# Substitutions in an antibody against a halobacterial NifU domain

## The starting design and its site

The starting design is an antibody Fv that sits across a helix and a neighbouring strand of its target, the NIF system FeS cluster assembly NifU C-terminal domain-containing protein from Halobacteria. Every structure and outcome here is a computed prediction, and nothing rests on measured binding.

Target sequence: MEADTSTTSNRASEDVDALLEEVASFLRRNFPQIAMHGGNAAIQDLDPESGEVWIQLSGACGGCGISPMTTQAIQSRLPMEIDDITEVHIHTV

Starting design: VH: QVQLVQSGAEVKKPGSSVKVSCKASGYTFALYEIHWVRQAPGQGLEWMGIINLLFNVTYYNQRFKGRVTITADESTSTAYMELSSLRSEDTAVYYCARTSPYGNALAYWGQGTLVTVSS VL: DIVMTQTPLSLSVTPGQPASISCRSSQSLQLSKGIYLLHWYLQKPGQSPQLLIYKASERYSGVPDRFSGSGSGTDFTLKISRVEAEDVGVYYCMQDLVLPNTFGQGTKLEIK

Predicted complex (target, then binder):
């Protein structure tokens, strides 16, 4: 069975990179407090077909740096501001 | 096309430091994490640490007890790994690798840099 | 740390015969329903590792369909339906769910 073809993968890779640039820019611009509190944000998985993204948030002091408000704001605003994103899954550690 | 080109082999004395570079090309550097992995002769792969370029945040394997420092220069699209207080058991091939957006699997690997620590 | 345990550590296979490599994690590798952050790499002699399978069962671009991955939770398997000479090398599983990321010990595949 043919997996994603090399041609399809190459085009999807450029489209995926563009989508990831939008997500990264959104996080840097709108949630700089993540880094300011010693936290981190990482994109763990992306499904460009469904528009789902999985983001891991980590806090500075064993998980105390990331509030439920930050999580909710990312989950609600990201799909509103980026057309190709439909759902955001947040995992805090 | 994505490429990761590492600096050349090095011979070091115990107690010194080494800094290995990893020049990335073919993609927007800040989008993907860079991992560092080493392999001692005849041994398996050992994960050393990462730099998340979105916020320039690093995480190091505690097995190295603060001897590893990972940095990046976005203007040159280059990541660096520095290992200090070298010991003979640090003799290894050091790899940089870039993640993919699909589960953060390490899809692209540098060619490796042999670091030999001998008296 | 999540401990990754591979079995066997060494495997000698007659060309054309199947091979199976097991990887077990000390904790579940589930990110979400149906998504497991377990990846398989092959390191051929003298080369850098290369990605074979990501997220337990997805074949990376350019990987022959004789390679397949399966499993869930803590138990994962890499299968080669018909081993070829070019498949010689060391196979590693890796988890990418939590930091520090960790590799299995490796399984050396040889042709007998």
């Amino acid at each position: 069975m043919e997996a994603d073809t090399s041609t399809t993968s190459n085009r999807a890779s450029e489209d995926v990179d563009a989508l990831l640039e939008e997500v990264a820019s959104f996080l840097r611009r709108n949630f700089p407090q993540i880094a300011m509190h010693g936290g981190n944000a990482a994109i763990q998985d992306l499904d460009p077909e469904s528009g789902e993204v999985w983001i891991q948030l980590s806090g500075a002091c064993g998980g105390c740096g990331i509030s439920p408000m930050t999580t909710q704001a990312i989950q609600s605003r990201l799909p509103m501001e980026i057309d190709d994103i439909t759902e955001v899954h947040i995992h805090t550690v | 096309q994505v490429q990761l080109v590492q600096s050349g082999a090095e011979v070091k004395k115990p107690g010194s430091s080494v800094k290995v570079s990893c020049k990335a090309s073919g993609y927007t550097f800040a989008l993907y994490e860079i991992h560092w992995v080493r392999q001692a002769p005849g041994q398996g792969l050992e994960w050393m640490g990462i730099i998340n370029l979105l916020f320039n945040v690093t995480y190091y394997n505690q097995r190295f007890k603060g001897r590893v420092t990972i940095t990046a220069d976005e203007s040159t699209s280059t990541a660096y790994m520095e290992l200090s207080s070298l010991r003979s058991e640090d003799t290894a091939v050091y790899y940089c690798a870039r993640t993919s957006p699909y589960g953060n699997a390490l899809a692209y690997w540098g060619q490796g840099t042999l670091v030999t620590v001998s008296s | 740390d999540i401990v990754m345990t591979q079995t066997p550590l060494s495997l000698s296979v007659t060309p054309g015969q199947p091979a199976s490599i097991s990887c077990r994690s000390s904790q579940s590798l589930q990110l979400s329903k149906g998504i497991y952050l377990l990846h398989w790499y092959l390191q051929k002699p003298g080369q850098s590792p290369q990605l074979l399978i990501y997220k337990a069962s997805e074949r990376y671009s350019g990987v022959p369909d004789r390679f397949s991955g399966s499993g869930s939770g803590t138990d994962f398997t890499l299968k080669i339906s018909r081993v070829e000479a070019e498949d010689v090398g060391v196979y590693y599983c890796m988890q990418d769910l939590v930091l520090p990321n960790t590799f299995g010990q490796g399984t050396k595949l040889e042709i007998k």

Residues are numbered sequentially along each chain, not by an antibody scheme.

Heavy-chain CDR-H1 lies against the target helix carrying D17, L20 and E21. CDR-H2 covers the same helix near target A24, L27 and R28, and reaches across to N40 and A41. CDR-H3 hydrogen-bonds along the target backbone from I43 to L46. On the light-chain side, CDR-L1 gathers around target W54, while light-chain K55 forms a salt bridge with target D45.

Each variant is made from, and compared with, the best design so far, called the parent.

## CDR-H1, CDR-H2 and the edge of CDR-L1

Q: What does heavy-chain Y32->F do in CDR-H1?

A: The variant is far inferior by the score, and the parent stays. The tyrosine rests against target D17 and L20 and hydrogen-bonds to D17. Phenylalanine keeps the ring but lacks the hydroxyl, which suggests that the bond to this acidic residue matters. The variant cannot be placed reliably on the target, so its own contacts are unknown.

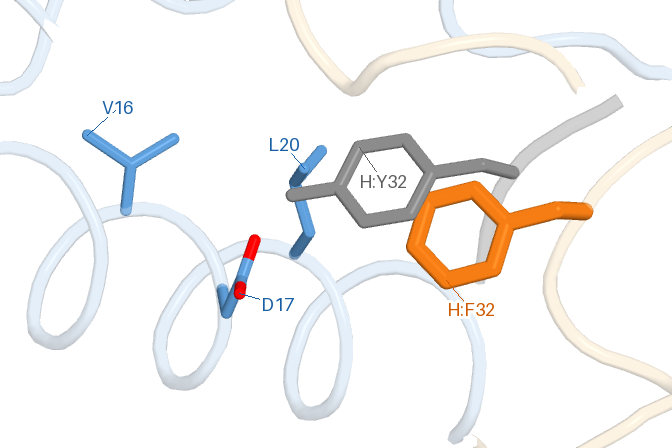
Heavy-chain Y32->F is shown with the old side chain in gray, the new one in orange, and target V16, D17 and L20 in blue. The close-ups each come from a single predicted structure, whose polar contacts are dashed; some don't hold up in repeat predictions, and the text doesn't count them.

Q: How does heavy-chain N52->K fare in CDR-H2?

A: By the score it is inferior, so asparagine remains. In the parent it lies against target N40 and hydrogen-bonds to the backbone of A41. No dependable arrangement emerges with lysine. A long, charged side chain is probably a poor replacement for a short amide so close to a strand.

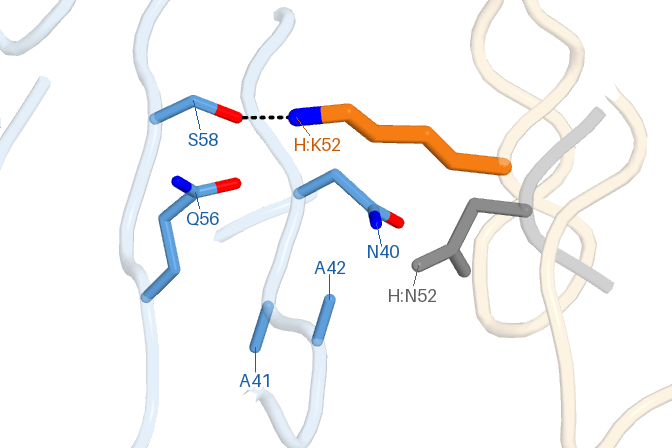
Heavy-chain N52->K appears beside target N40, A41, A42, Q56 and S58.

Q: What follows from light-chain Q30->V in CDR-L1?

A: The variant is about level with the parent and is not kept. Neither the polar glutamine nor the nonpolar valine touches the target consistently, which fits the neutral result. Elsewhere, heavy-chain F55 loses contact with target L27, at no evident cost.

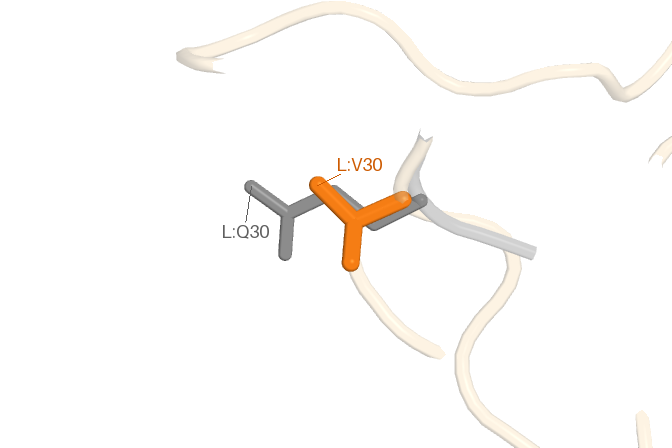
Light-chain Q30->V is shown with no target residue close enough to draw.

Q: And heavy-chain F55->Y, in CDR-H2?

A: This variant is superior by the score and becomes the parent. Phenylalanine contacts target L27, A35 and A41. Tyrosine nestles against target I34, A35, N40 and A41, and hydrogen-bonds to the backbone of L27 and F31. The site seems to suit an aromatic ring tipped with a group that can satisfy polar backbone atoms. CDR-H3 also gains packing, with heavy-chain P101 meeting target L46 and heavy-chain N104 meeting target Q44.

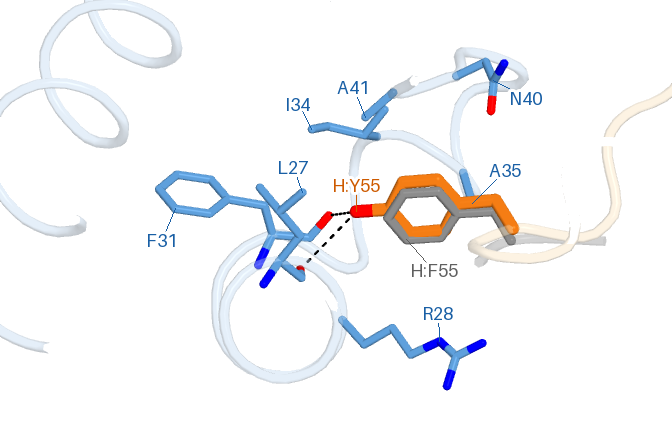
Heavy-chain F55->Y is drawn among target L27, F31, I34, A35, N40 and A41.

## CDR-H3 and CDR-L1 along the target strands

Q: What happens with heavy-chain G103->Y in CDR-H3?

A: It is far inferior by the score, and glycine stays. The glycine backbone hydrogen-bonds to the backbone of target Q44 and also to D45. Such a close approach probably leaves no room for a large ring, although the predicted complex is too uncertain to show how tyrosine would sit.

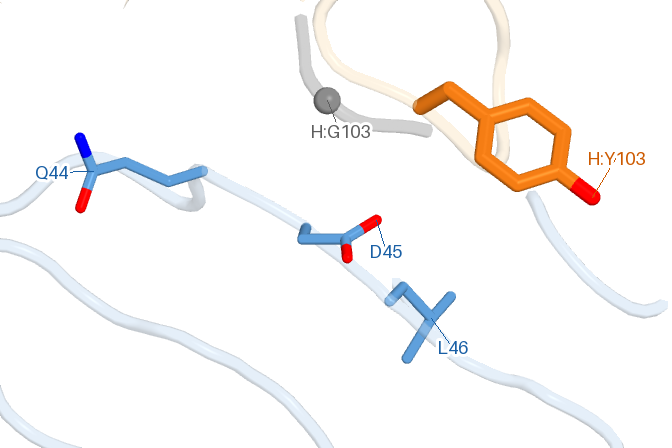
Heavy-chain G103->Y is laid onto the parent's pose beside target Q44, D45 and L46.

Q: How does light-chain S32->V in CDR-L1 compare?

A: The score marks it as far inferior, leaving the parent unchanged. Serine hydrogen-bonds to target W54, whereas valine is bulkier and has no polar side-chain group. The lost bond, crowding or both may be responsible, but the variant yields no trustworthy structure to distinguish them.

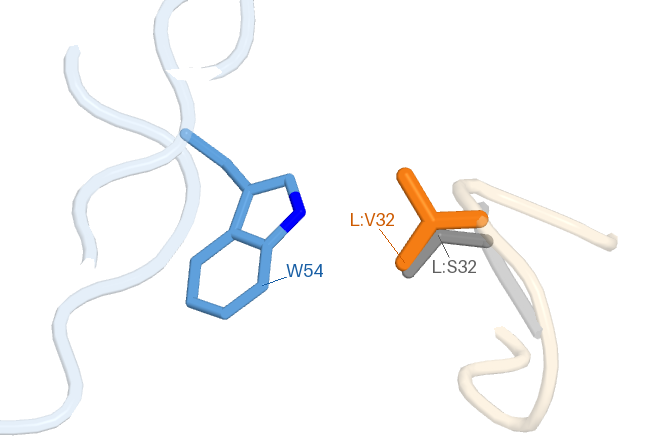
Light-chain S32->V is shown next to target W54.

Q: What is the effect of heavy-chain P101->V in CDR-H3?

A: Valine is inferior by the score, so proline is retained. Both residues rest against target V16, L20 and L46 and make a backbone hydrogen bond with L46. The difference appears next door, where heavy-chain Y102 loses the contact it has with target P48 in the parent. Proline's ring restricts the backbone and may hold the loop in a shape that positions this neighbour.

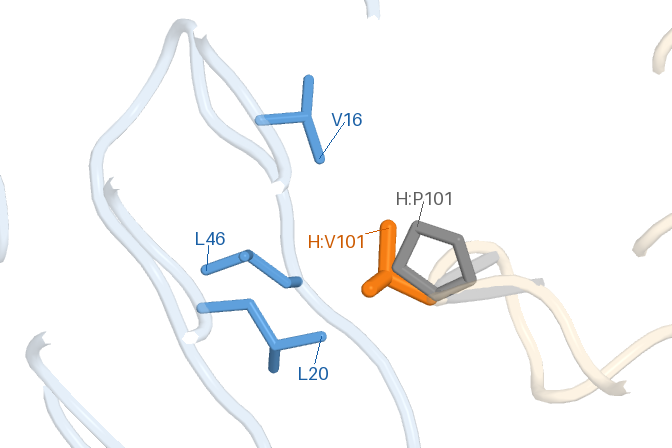
Heavy-chain P101->V appears with target V16, L20 and L46.

## The heavy-chain loops around target R28, N40 and Q44

Q: What does heavy-chain V57->S do in CDR-H2?

A: The variant is inferior by the score and is set aside. Valine leans on target N40, and serine keeps that contact while adding a hydrogen bond. However, packing disappears between heavy-chain P101 and target L46, heavy-chain Y102 and target P48, and light-chain L31 and target Q44. The local bond apparently does not make up for a looser fit elsewhere.

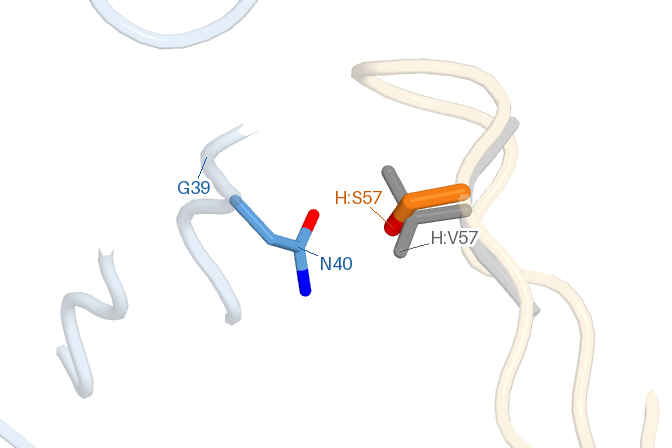
Heavy-chain V57->S is drawn beside target G39 and N40.

Q: How does heavy-chain G103->N fare in CDR-H3?

A: By the score it is far inferior, and the parent stands. Asparagine is smaller and more polar than tyrosine, yet this variant also lacks a convincing placement. The ability to form side-chain hydrogen bonds seems no substitute for glycine's close backbone approach to target Q44 and D45.

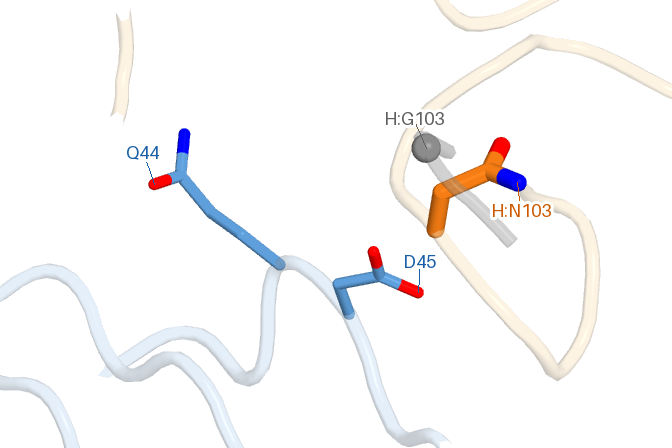
Heavy-chain G103->N is shown with target Q44 and D45.

Q: What comes of heavy-chain A30->D in CDR-H1?

A: It is inferior by the score, so alanine stays. Alanine only grazes target R28, while aspartate lies against it and forms a salt bridge. Heavy-chain N52 also gains a hydrogen bond to target N40. In exchange, heavy-chain L53 loses its backbone hydrogen bond to target R28, heavy-chain L31 parts from target D17, and heavy-chain Y102 from target P48. Pairing these charges may cost more in existing contacts than it returns.

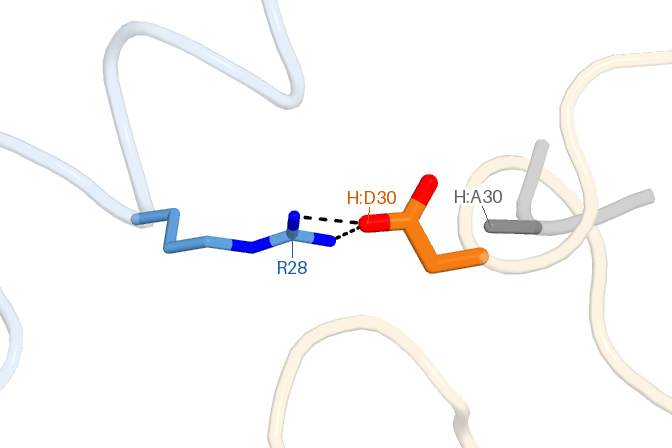
Heavy-chain A30->D appears next to target R28.

Q: What happens with heavy-chain Y55->A in CDR-H2?

A: Alanine is far inferior by the score and is not adopted. Its methyl group can hardly fill the tyrosine's space against target I34, A35, N40 and A41, and cannot hydrogen-bond to the backbone of L27 and F31. The prediction settles on no reliable complex, consistent with the removal of an anchor.

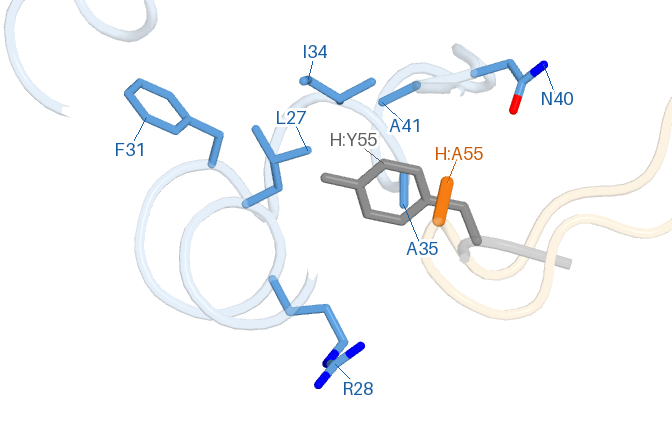
Heavy-chain Y55->A is drawn among target L27, F31, I34, A35, N40 and A41.

Q: And heavy-chain L53->F, in the same loop?

A: By the score it is superior, and it joins heavy-chain Y55 in the new parent. Leucine's backbone hydrogen-bonds to target R28, whereas phenylalanine only brushes that residue. Heavy-chain L54 also stops packing against target R28. These contacts do not explain the improvement.

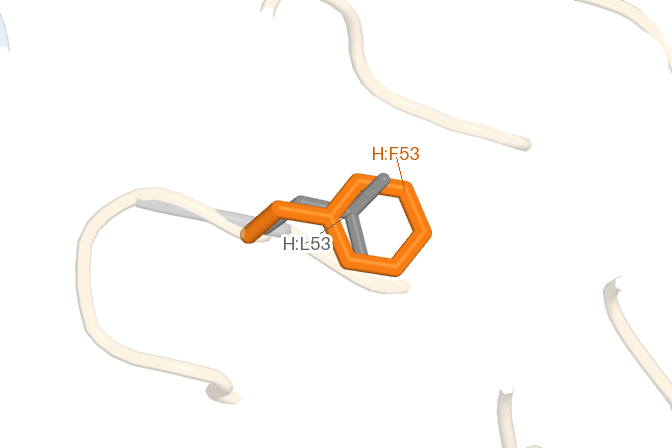
Heavy-chain L53->F is shown with no target residue within drawing range.

Q: How does heavy-chain G103->S in CDR-H3 compare?

A: The variant is far inferior by the score, so glycine is kept. Even this small side chain leaves the antibody's position uncertain. Together with tyrosine and asparagine, it suggests that bonding to target Q44 and D45 requires either the absence of a side chain or a backbone conformation that glycine adopts most easily.

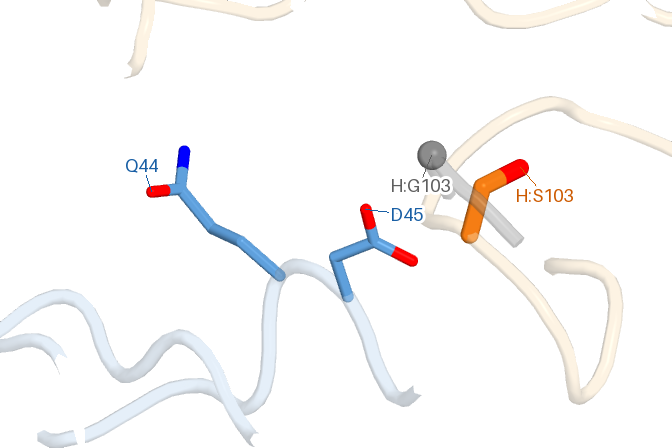
Heavy-chain G103->S appears beside target Q44 and D45.

Q: What does heavy-chain Y55->F do in the current parent's CDR-H2?

A: The score places it as far inferior, and tyrosine remains. Phenylalanine preserves the packing against target R28, I34, A35, N40 and A41, but the hydrogen bonds to the backbone of L27 and F31 vanish. A new contact between light-chain L31 and target H91 does not compensate. Because the ring keeps its partners, this comparison points to the hydroxyl as tyrosine's advantage.

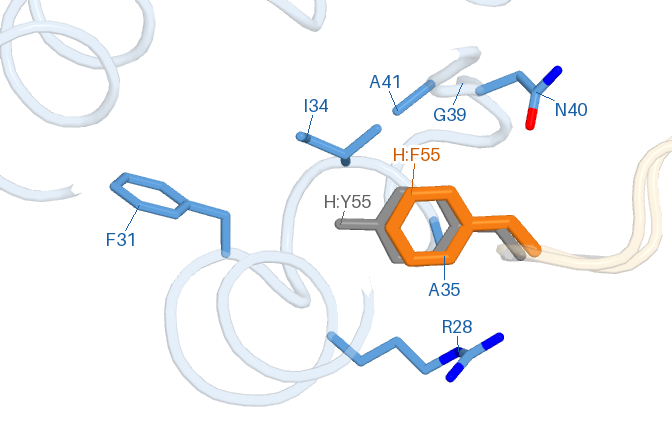
Heavy-chain Y55->F is drawn with target R28, F31, I34, A35, N40 and A41.

## The light-chain rim

Q: What follows from light-chain D96->S in CDR-L3?

A: This variant is superior by the score and becomes the parent. Both residues make only glancing contact with target Q44, and heavy-chain N104 loses its backbone hydrogen bond to that residue, so the contacts do not account for the gain. Removing a negative charge near an acidic target may help, but that is conjecture.

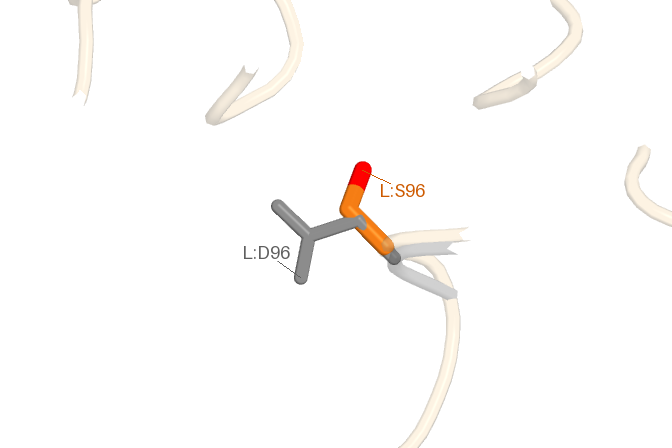
Light-chain D96->S is shown without target residues, as none is near enough to draw.

Q: What is the effect of light-chain K33->P in CDR-L1?

A: The score is essentially unchanged, and the parent keeps lysine. Neither residue holds a lasting contact with the target. That may be why this position tolerates both the loss of charge and a more constrained backbone.

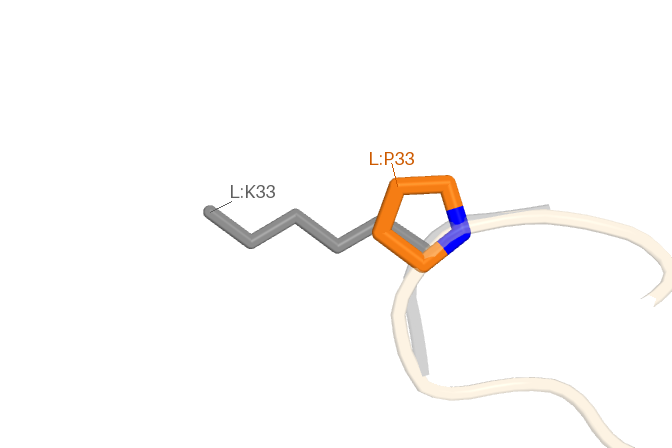
Light-chain K33->P appears with no target residue close enough to include.

## The whole interface

The best design overall carries heavy-chain F55->Y, heavy-chain L53->F and light-chain D96->S. It is far superior to the starting design by the score, and its interface is predicted with confidence.

Final design: VH: QVQLVQSGAEVKKPGSSVKVSCKASGYTFALYEIHWVRQAPGQGLEWMGIINFLYNVTYYNQRFKGRVTITADESTSTAYMELSSLRSEDTAVYYCARTSPYGNALAYWGQGTLVTVSS VL: DIVMTQTPLSLSVTPGQPASISCRSSQSLQLSKGIYLLHWYLQKPGQSPQLLIYKASERYSGVPDRFSGSGSGTDFTLKISRVEAEDVGVYYCMQSLVLPNTFGQGTKLEIK

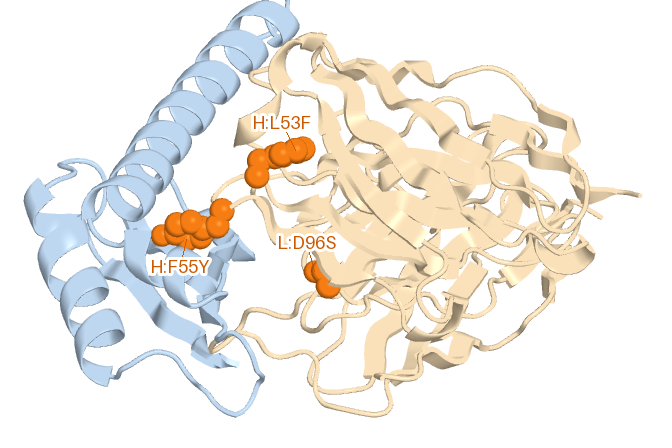
The whole final complex is shown with the target in pale blue, the binder in pale orange and the side chains that differ from the start as orange spheres.

## What this target wants from a binder

The predictions favor hydrogen bonds set within close packing. They call for tyrosine at heavy-chain 55, reaching the backbone of target L27 and F31, and at heavy-chain 32, facing target D17. Small polar residues suit light-chain 32, where serine meets target W54, and heavy-chain 52, where asparagine is preferred to lysine. Along target Q44 to L46, the favored CDR-H3 has proline at heavy-chain 101 and glycine at 103.

Nonpolar side chains surround these positions, with valine preferred to serine at heavy-chain 57. Heavy-chain L31 and L54 cover the target helix, and light-chain L31 and I35 flank target W54, though no variant tests these or the salt bridge from light-chain K55. Phenylalanine at heavy-chain 53 and serine at light-chain 96 are also favored, for reasons the contacts leave open.

The predictions argue against giving heavy-chain 103 a side chain, removing the hydroxyls that bond to the target, or adding a polar contact at the expense of packing elsewhere.